Scientist: A leucine on a target helix sits amid three heavy-chain side chains of this antibody Fv. The target is a STAS/SEC14 domain-containing protein from Sphingobium: MLLAEVRVAYDSDAAIVRCSLKGLLTPEVVEKYERSLQQEVALARQKSPRVRMLFDSGEGLVQPAEIVKRLREVGDRVRRPGDRLAVVAGSALLKMQAERTTDAQNDEQVFRSVADAEAWLKS

The starting Fv is: VH: EVQLQQSGPELVQPGASVKISCKTSGYDFEYYEMHWVKQSHGKSLEWIGGIIPQNDFTSYKQSFKDKATLTVDKSSSTAYMELNSLTSEDSAVYYCATNRFDYWGQGTLVTVSA VL: DILLTQSPAILSVSPGERVSFSCRASQSVNDDLHWFQQRINGSPRLLIEYADNLASGIPSRFSGSGSGTDFTLTINSVESEDIADYYCQQDYSDTITFGSGTKLEIK

A model of the two together, with the target as the first chain:
């Protein structure tokens, strides 16, 4: 069984809130993630009203559908108009799946690499 | 120990269909992608498509969209690929592989008779 | 589709020699380039993932390098069991592609 882990940190040098996950998440871990994300986004908003977020979904492990729904709900509660979210998918297939649910009008985009995601966030 | 065991060789007539199975063990089937790869004799590997067993999301290489159909049976941890309207150009070895291609089945030889 | 061009098609070396395999992508794949070994009558075997990470159970004589468009697989001292075809593969784009392959022969 993979150990579940989510890390959230505001990178002040890059001005990006970085999120990463590992393993199969549980509702309890998602709740901890939301609390940490709220804290780090609050720090980011002290520097800019528009927040840049990078969510690295890790290796190509497929999260349960209920967890995906919970993660989406967390994002909806935290984001504001003008924020940007870059999602890094762990595989090409996961990227294509995620793109079917993303809305480019909400400044959200899916990438295969952190480097591409960062470039987009900074553009 | 992760294992991917494919169904045995197929000798089929042109125009027929074939369904190849890939039975898995040793990992959580529904949380990892399954991919299918074609290798014609003396040629390189060609990706056919992939499937996410949890929700049946599929993606295919364009040239295979009308040729291959990927499905899974989560209760038996088995992936399937069906090839339709077979021609001699479909004669090849077909592999199943996990999402990072770190585990491969043994291959299934499909021979389409003239 | 991203074309992966492998060169040369055939490498012929003596046991103990250092050998390098080349893979060039038609556009950048960042580090989403992976290497496979296929012995005669065998299934492909993952050697290197993400350009330079040695896969589990693979001997340390194998290594990978590169990023973007130019990638290299190296065997620092070839052994007889290394007789095989070698393929690069990218999964950066929506269509996964493999290179044309390089056959390694031992003199």
């Amino acid at each position: 069984m993979l150990l579940a882990e989510v890390r959230v940190a505001y990178d002040s040098d890059a001005a990006i809130v970085r999120c990463s996950l590992k393993g199969l998440l549980t509702p309890e871990v998602v709740e901890k993630y939301e609390r940490s994300l709220q804290q780090e986004v609050a720090l980011a908003r002290q520097k800019s009203p528009r927040v840049r977020m990078l969510f690295d979904s890790g290796e190509g492990l497929v999260q349960p559908a209920e967890i995906v729904k919970r993660l989406r709900e967390v994002g909806d509660r935290v984001r504001r108009p003008g924020d940007r979210l870059a999602v890094v998918a762990g595989s090409a297939l996961l990227k294509m799946q995620a793109e079917r649910t993303t809305d480019a009008q909400n400044d959200e985009q899916v990438f295969r690499s952190v480097a591409d995601a960062e470039a987009w966030l900074k553009s | 120990e992760v294992q991917l065991q494919q169904s045995g060789p197929e000798l089929v007539q042109p125009g027929a269909s074939v369904k190849i199975s890939c039975k898995t063990s040793g990992y959580d089937f529904e949380y990892y992608e399954m991919h299918w790869v074609k290798q014609s004799h003396g040629k390189s590997l060609e990706w056919i498509g992939g499937i996410i067993p949890q929700n049946d999301f599929t993606s295919y290489k364009q040239s295979f969209k009308d040729k291959a159909t990927l499905t899974v049976d989560k209760s038996s941890s088995t992936a399937y690929m069906e090839l339709n309207s077979l021609t001699s150009e479909d004669s090849a070895v077909y592999y199943c592989a996990t999402n990072r291609f770190d585990y491969w089945g043994q291959g299934t030889l499909v021979t389409v008779s003239a | 589709d991203i074309l992966l061009t492998q060169s040369p098609a055939i490498l012929s070396v003596s046991p103990g020699e250092r050998v390098s395999f080349s893979c060039r992508a038609s556009q950048s794949v960042n580090d989403d380039l992976h290497w496979f070994q296929q012995r005669i009558n065998g299934s492909p075997r993952l050697l290197i993932e993400y350009a330079d990470n040695l896969a589990s159970g693979i001997p340390s004589r194998f290594s990978g390098s590169g990023s973007g468009t130019d990638f290299t697989l190296t065997i620092n001292s070839v052994e007889s069991e290394d007789i095989a075809d070698y393929y690069c593969q990218q999964d950066y784009s929506d269509t996964i592609t493999f290179g044309s392959g390089t056959k390694l022969e031992i003199k």

Colleague: That is Leu93. Numbering is sequential along each chain; H: and L: mark the antibody's heavy and light chains, and target residues have no prefix. All structures and binding effects here are computed and await experimental confirmation.

Scientist: H:Glu33 hydrogen-bonds to Ser91 and touches Leu93, L:Val29 has no steady contact, and L:Asp94 pairs with Lys95. Do aspartate, isoleucine and phenylalanine in their respective places hurt binding?

Colleague: Yes, predicted binding suffers greatly, and no reliable pose emerges. Lost polar contacts may be responsible.

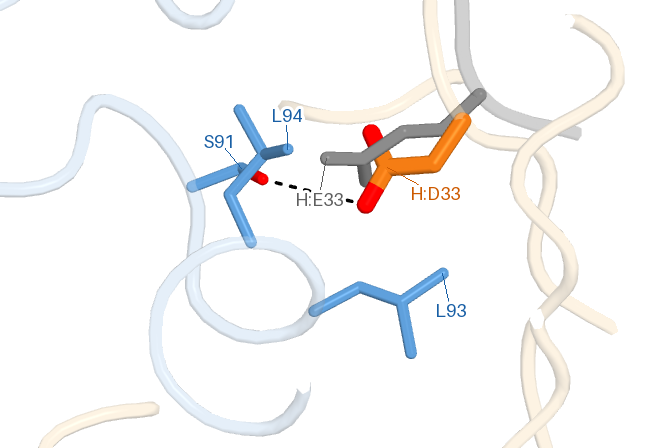
Aspartate in place of H:Glu33 near Ser91 and Leu93, with the old side chain gray, the new orange and target residues blue. Here and below, any dashes link polar atoms that lie close in one sampled model; the text follows the consensus of the predictions, so the two can differ.

Scientist: H:Phe57 covers Leu93, Met96, Gln97 and Arg100; H:Asn99 grazes Gly60; L:Tyr92 touches Arg112 and hydrogen-bonds to Asp116. Are leucine, tyrosine and phenylalanine, respectively, harmful or helpful?

Colleague: Harmful, by prediction. H:Tyr99 reaches Glu59, but H:Leu57 keeps only Met96 and Gln97, and L:Phe92 loses the Asp116 bond. The losses probably outweigh the gains.

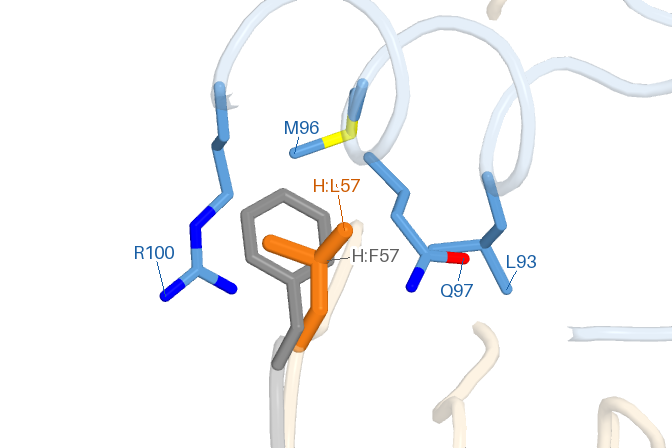
Leucine in place of H:Phe57, beside Leu93, Met96, Gln97 and Arg100.

Scientist: Is asparagine in place of that same H:Phe57 beneficial, with glutamine in place of L:Tyr50, which skims Gly90 and Arg112?

Colleague: No, the pair is predicted to be severely detrimental, leaving the pose uncertain. Small, polar asparagine probably cannot replace the ring's packing.

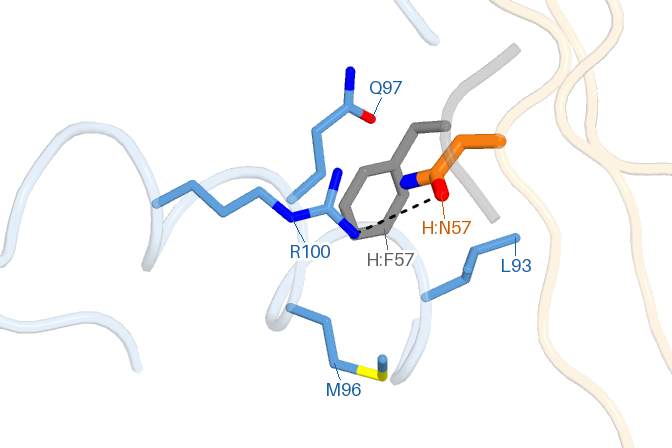
Asparagine in place of H:Phe57, near Leu93 and Met96.

Scientist: H:Tyr32 rests against Leu61, and H:Ser59 against Met96. Does a mutant with phenylalanine and tyrosine, respectively, outperform the starting design?

Colleague: No, it is predicted to underperform. Both contacts persist and H:Tyr59 adds Leu93, so the contacts don't explain it.

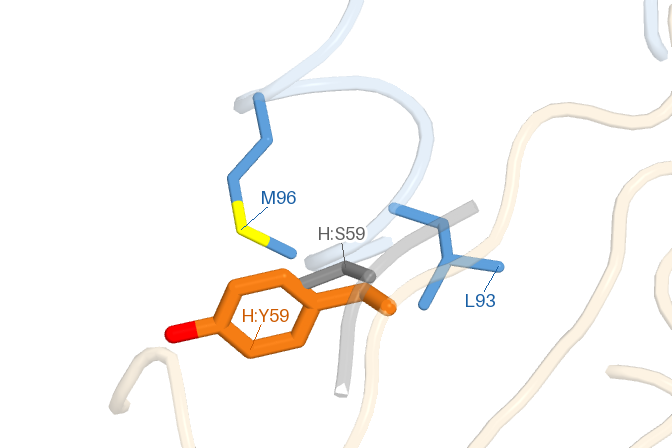
Tyrosine in place of H:Ser59, beside Leu93 and Met96.

Scientist: H:Tyr31 touches Leu24 and Pro64 and bonds backbone-to-backbone with Val62; H:Ile52 nestles against Val62, Leu93 and Gln97. With histidine and arginine, respectively, does binding drop?

Colleague: Yes, predicted binding drops sharply, with no dependable pose. Arginine's length and charge may suit that largely nonpolar patch poorly.

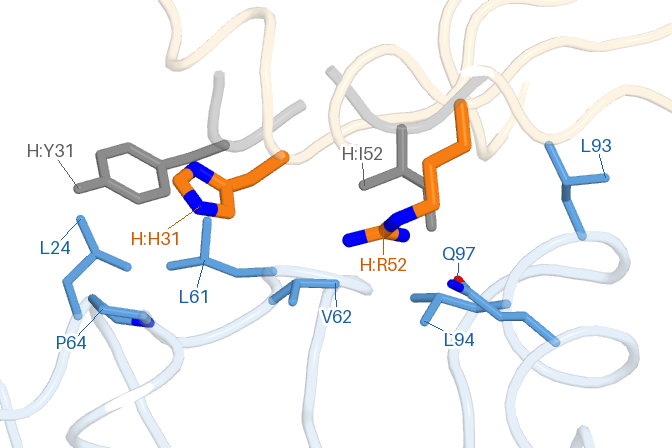
Arginine in place of H:Ile52 and histidine in place of H:Tyr31, near Leu24, Val62 and Leu93.

Scientist: Take asparagine in place of that H:Tyr31, plus tyrosine in place of L:Asp32, which salt-bridges Arg112. Do they hurt binding?

Colleague: No, they are predicted to help, making this the current lead. H:Asn31 loses Pro64 but adds a hydrogen bond to Val62's backbone. L:Tyr32 trades the salt bridge for a bond to Arg112's backbone and packing against Arg112 and Ser113. Either mutation could explain the gain.

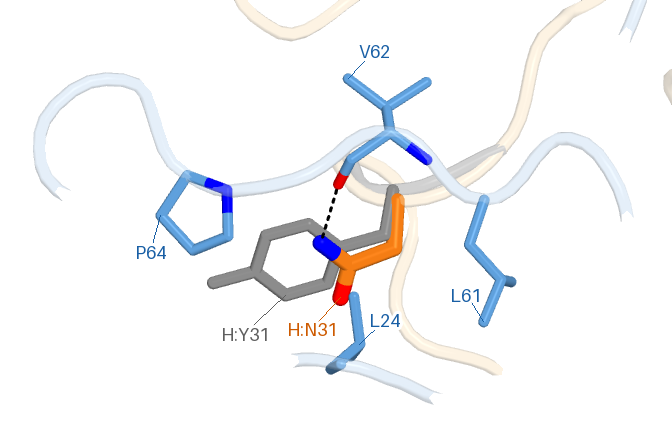
Asparagine in place of H:Tyr31, beside Leu24, Val62 and Pro64.

Scientist: Consider phenylalanine in place of both H:Ile52, against Leu93, and the new L:Tyr32, against Arg112, plus glutamine in place of L:Ser93, which grazes Ala92. Harmful or helpful?

Colleague: Very harmful in the prediction, which finds no convincing pose. A ring at H:52 may be too bulky.

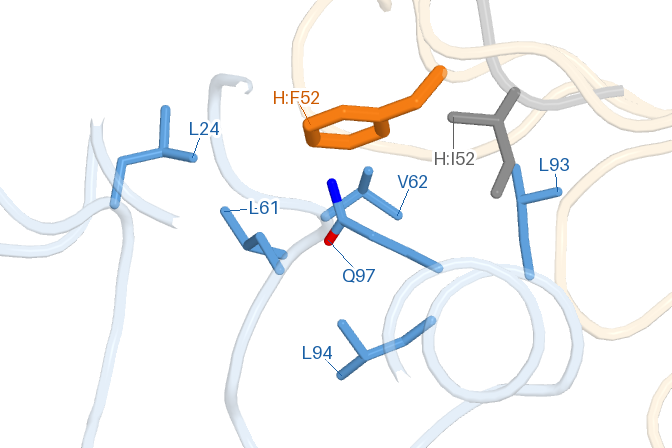
Phenylalanine in place of H:Ile52, near Val62, Leu93 and Gln97.

Scientist: Can glutamine alone in place of H:Phe57, the ring spanning Leu93 to Arg100, be regarded as beneficial?

Colleague: No, it is computed to be strongly detrimental. Glutamine hydrogen-bonds to Gln97 and Arg100 but abandons Leu93 and Met96, while H:Asn55 loses its Gln97 bond and L:Asp94 its salt bridge. Polar bonds apparently cannot replace this hydrophobic cover.

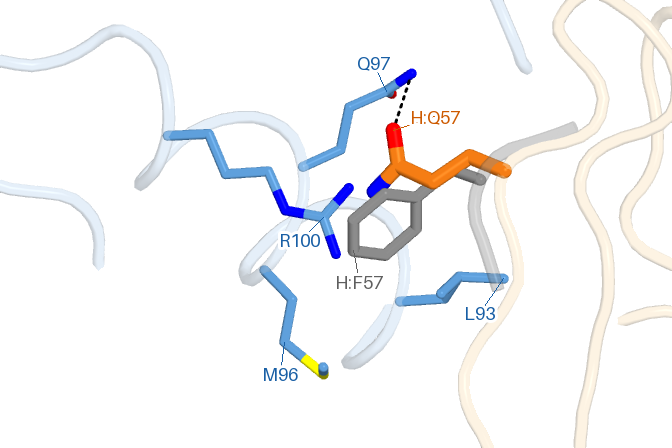
Glutamine in place of H:Phe57, beside Leu93, Met96, Gln97 and Arg100.

Scientist: H:Ile51 brushes Leu93, H:Ile52 presses against it, and L:Asp94 pairs with Lys95 near like-charged Glu99. Do phenylalanine, valine and asparagine, respectively, outperform the current lead?

Colleague: No, predicted binding is similar, so the lead stays. H:Val52 preserves the packing and adds Leu94. L:Asn94 hydrogen-bonds to Lys95 and Glu99, perhaps balancing lost attraction with relieved repulsion.

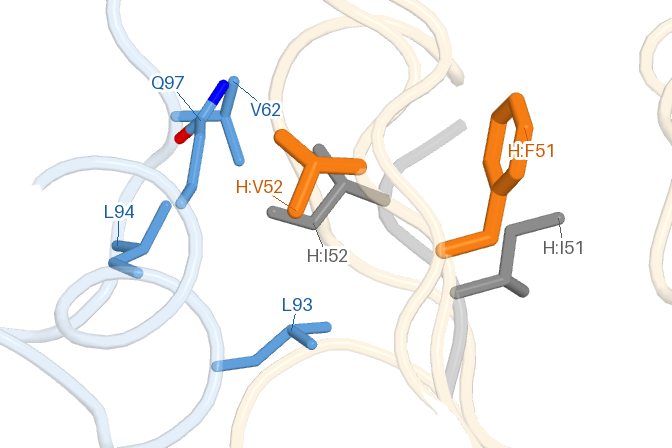
Valine in place of H:Ile52 and phenylalanine in place of H:Ile51, near Val62, Leu93 and Leu94.

Scientist: Judge that L:Asp94 mutation with threonine in place of H:Ser59, against Met96, and glutamine in place of L:Ser93, by Ala92. Does binding drop?

Colleague: Yes, modelled binding drops. L:Asn94 bonds as before, H:Thr59 adds Leu93, and L:Gln93 makes only glancing contacts. L:Asn30 loses its Ser113 bond, which may contribute.

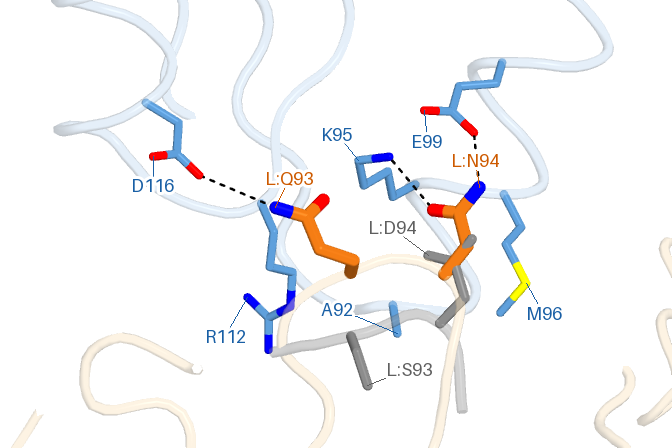
Asparagine in place of L:Asp94 and glutamine in place of L:Ser93, near Ala92, Lys95 and Glu99.

Scientist: H:Ile52 and H:Phe57 both contact Leu93 and Gln97. Do asparagine and histidine in their respective places hurt binding?

Colleague: Yes, badly, according to the prediction, and no trustworthy pose remains. More polar side chains probably cover Leu93 poorly.

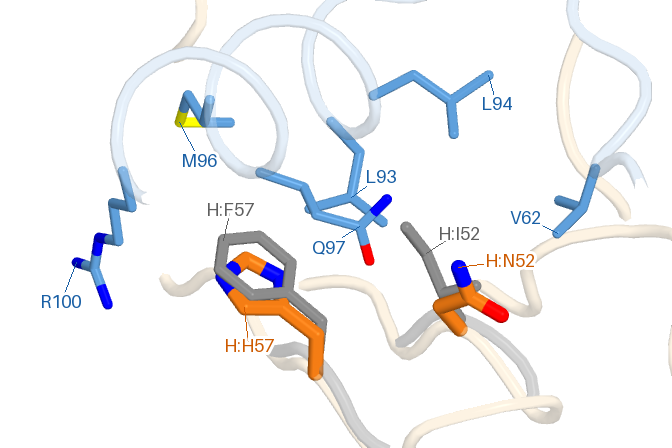
Asparagine in place of H:Ile52 and histidine in place of H:Phe57, laid onto the earlier design's pose near Val62, Leu93 and Met96.

Scientist: H:Gln54 touches Val62 and Pro64 and hydrogen-bonds to Gln63's backbone. Is valine in its place harmful or helpful?

Colleague: Very harmful, by prediction. Valine retains only Val62, and H:Asn31 loses Leu24. This target loop seems to need glutamine's reach and amide.

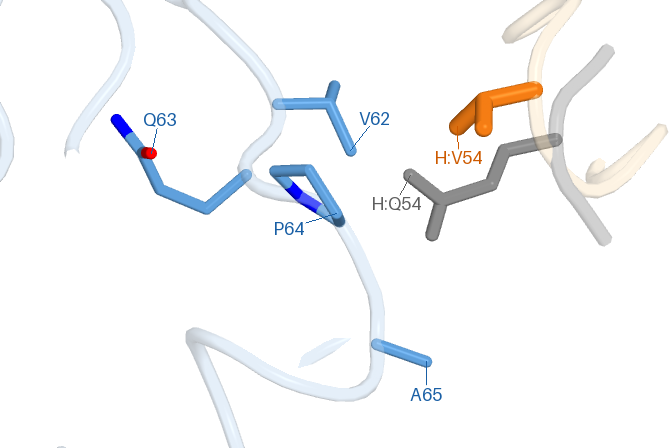
Valine in place of H:Gln54, beside Val62, Gln63 and Pro64.

Scientist: H:Asn55 hydrogen-bonds to Gln97. Can serine in its place be regarded as beneficial?

Colleague: Yes, predicted binding improves, and this mutant becomes the current lead. Serine keeps the Gln97 bond, so contacts alone don't explain the gain; a smaller side chain may fit more easily.

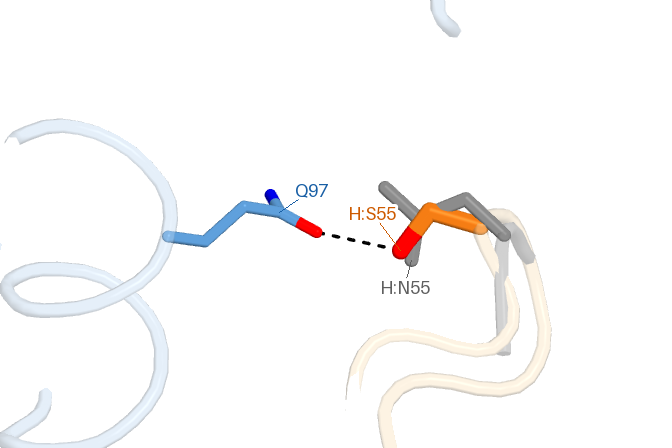
Serine in place of H:Asn55, beside Gln97.

Scientist: Does a mutant with tyrosine in place of H:Glu33, the partner of Ser91 and Leu93, outperform the current lead?

Colleague: No, it is predicted to underperform badly, without a settled pose. Given the earlier aspartate mutant, glutamate's particular reach toward Ser91 may matter.

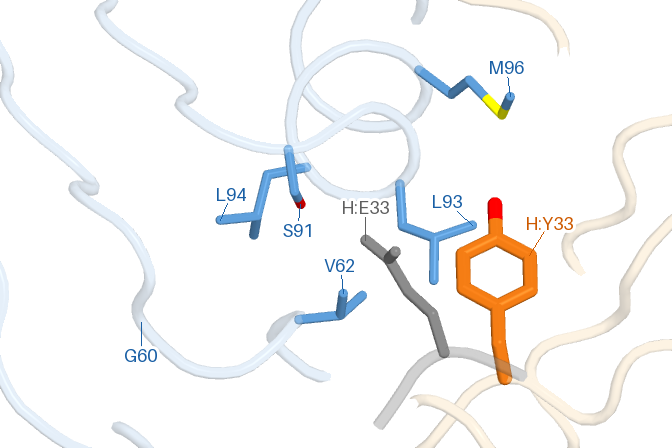
Tyrosine in place of H:Glu33, near Ser91 and Leu93.

Scientist: H:Tyr32 touches Leu61, L:Asn30 hydrogen-bonds to Ser113, and L:Tyr32 contacts Arg112 and Ser113. With arginine, serine and threonine, respectively, does binding drop?

Colleague: No, predicted binding climbs, and all three are kept. H:Arg32 only brushes Leu61 and Val62, L:Ser30 keeps the Ser113 bond, and L:Thr32 touches Arg112. L:Tyr50 now packs against and hydrogen-bonds to Arg112, perhaps using room that threonine frees, and H:His35 meets Leu93. No single mutation can be credited.

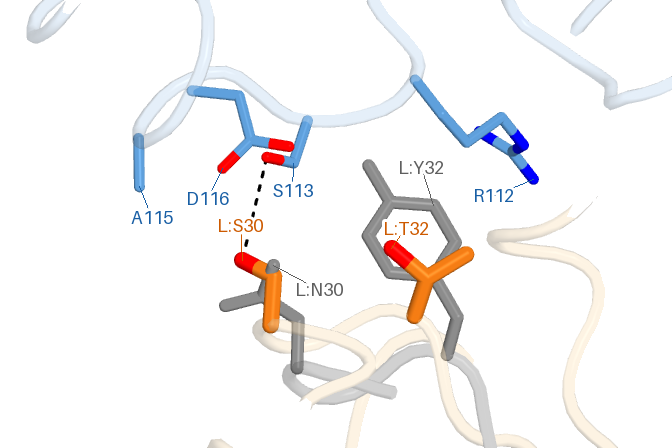
Threonine in place of L:Tyr32 and serine in place of L:Asn30, near Arg112 and Ser113.

Scientist: Which design is best overall?

Colleague: That one, predicted to bind far better than the start. It carries H:Asn31, H:Arg32, H:Ser55, L:Ser30 and L:Thr32: VH: EVQLQQSGPELVQPGASVKISCKTSGYDFENREMHWVKQSHGKSLEWIGGIIPQSDFTSYKQSFKDKATLTVDKSSSTAYMELNSLTSEDSAVYYCATNRFDYWGQGTLVTVSA VL: DILLTQSPAILSVSPGERVSFSCRASQSVSDTLHWFQQRINGSPRLLIEYADNLASGIPSRFSGSGSGTDFTLTINSVESEDIADYYCQQDYSDTITFGSGTKLEIK

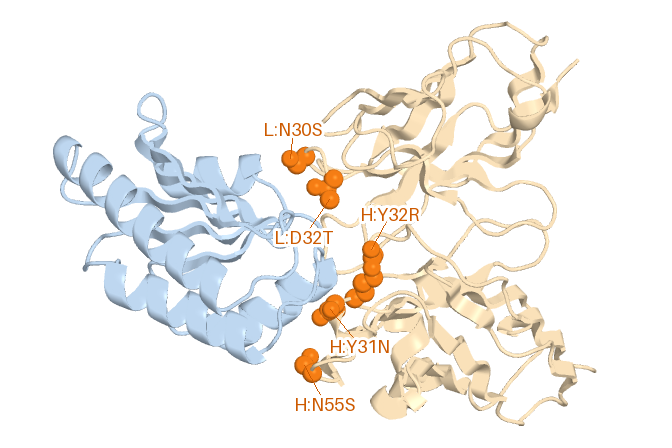
The final complex, with the target pale blue, the binder pale orange and side chains that differ from the start as orange spheres.

Scientist: What does this target want from a binder?

Colleague: The predictions favor hydrophobic cover around Leu93 and Met96: phenylalanine at H:57 and a compact, branched side chain at H:52. Around that core, they favor glutamate at H:33 for Ser91, glutamine at H:54 for the Gln63 backbone, serine at H:55 for Gln97, and possibly asparagine at H:31 for Val62. In the light chain, L:Asp91, L:Tyr50 and L:Thr32 hold Arg112, while the hydroxyls of L:Ser30 and L:Tyr92 suit Ser113 and Asp116. The predictions argue against polar replacements at H:57, resizing H:Glu33 and shortening H:Gln54, and, from combined mutations only, against bulky or polar residues at H:52.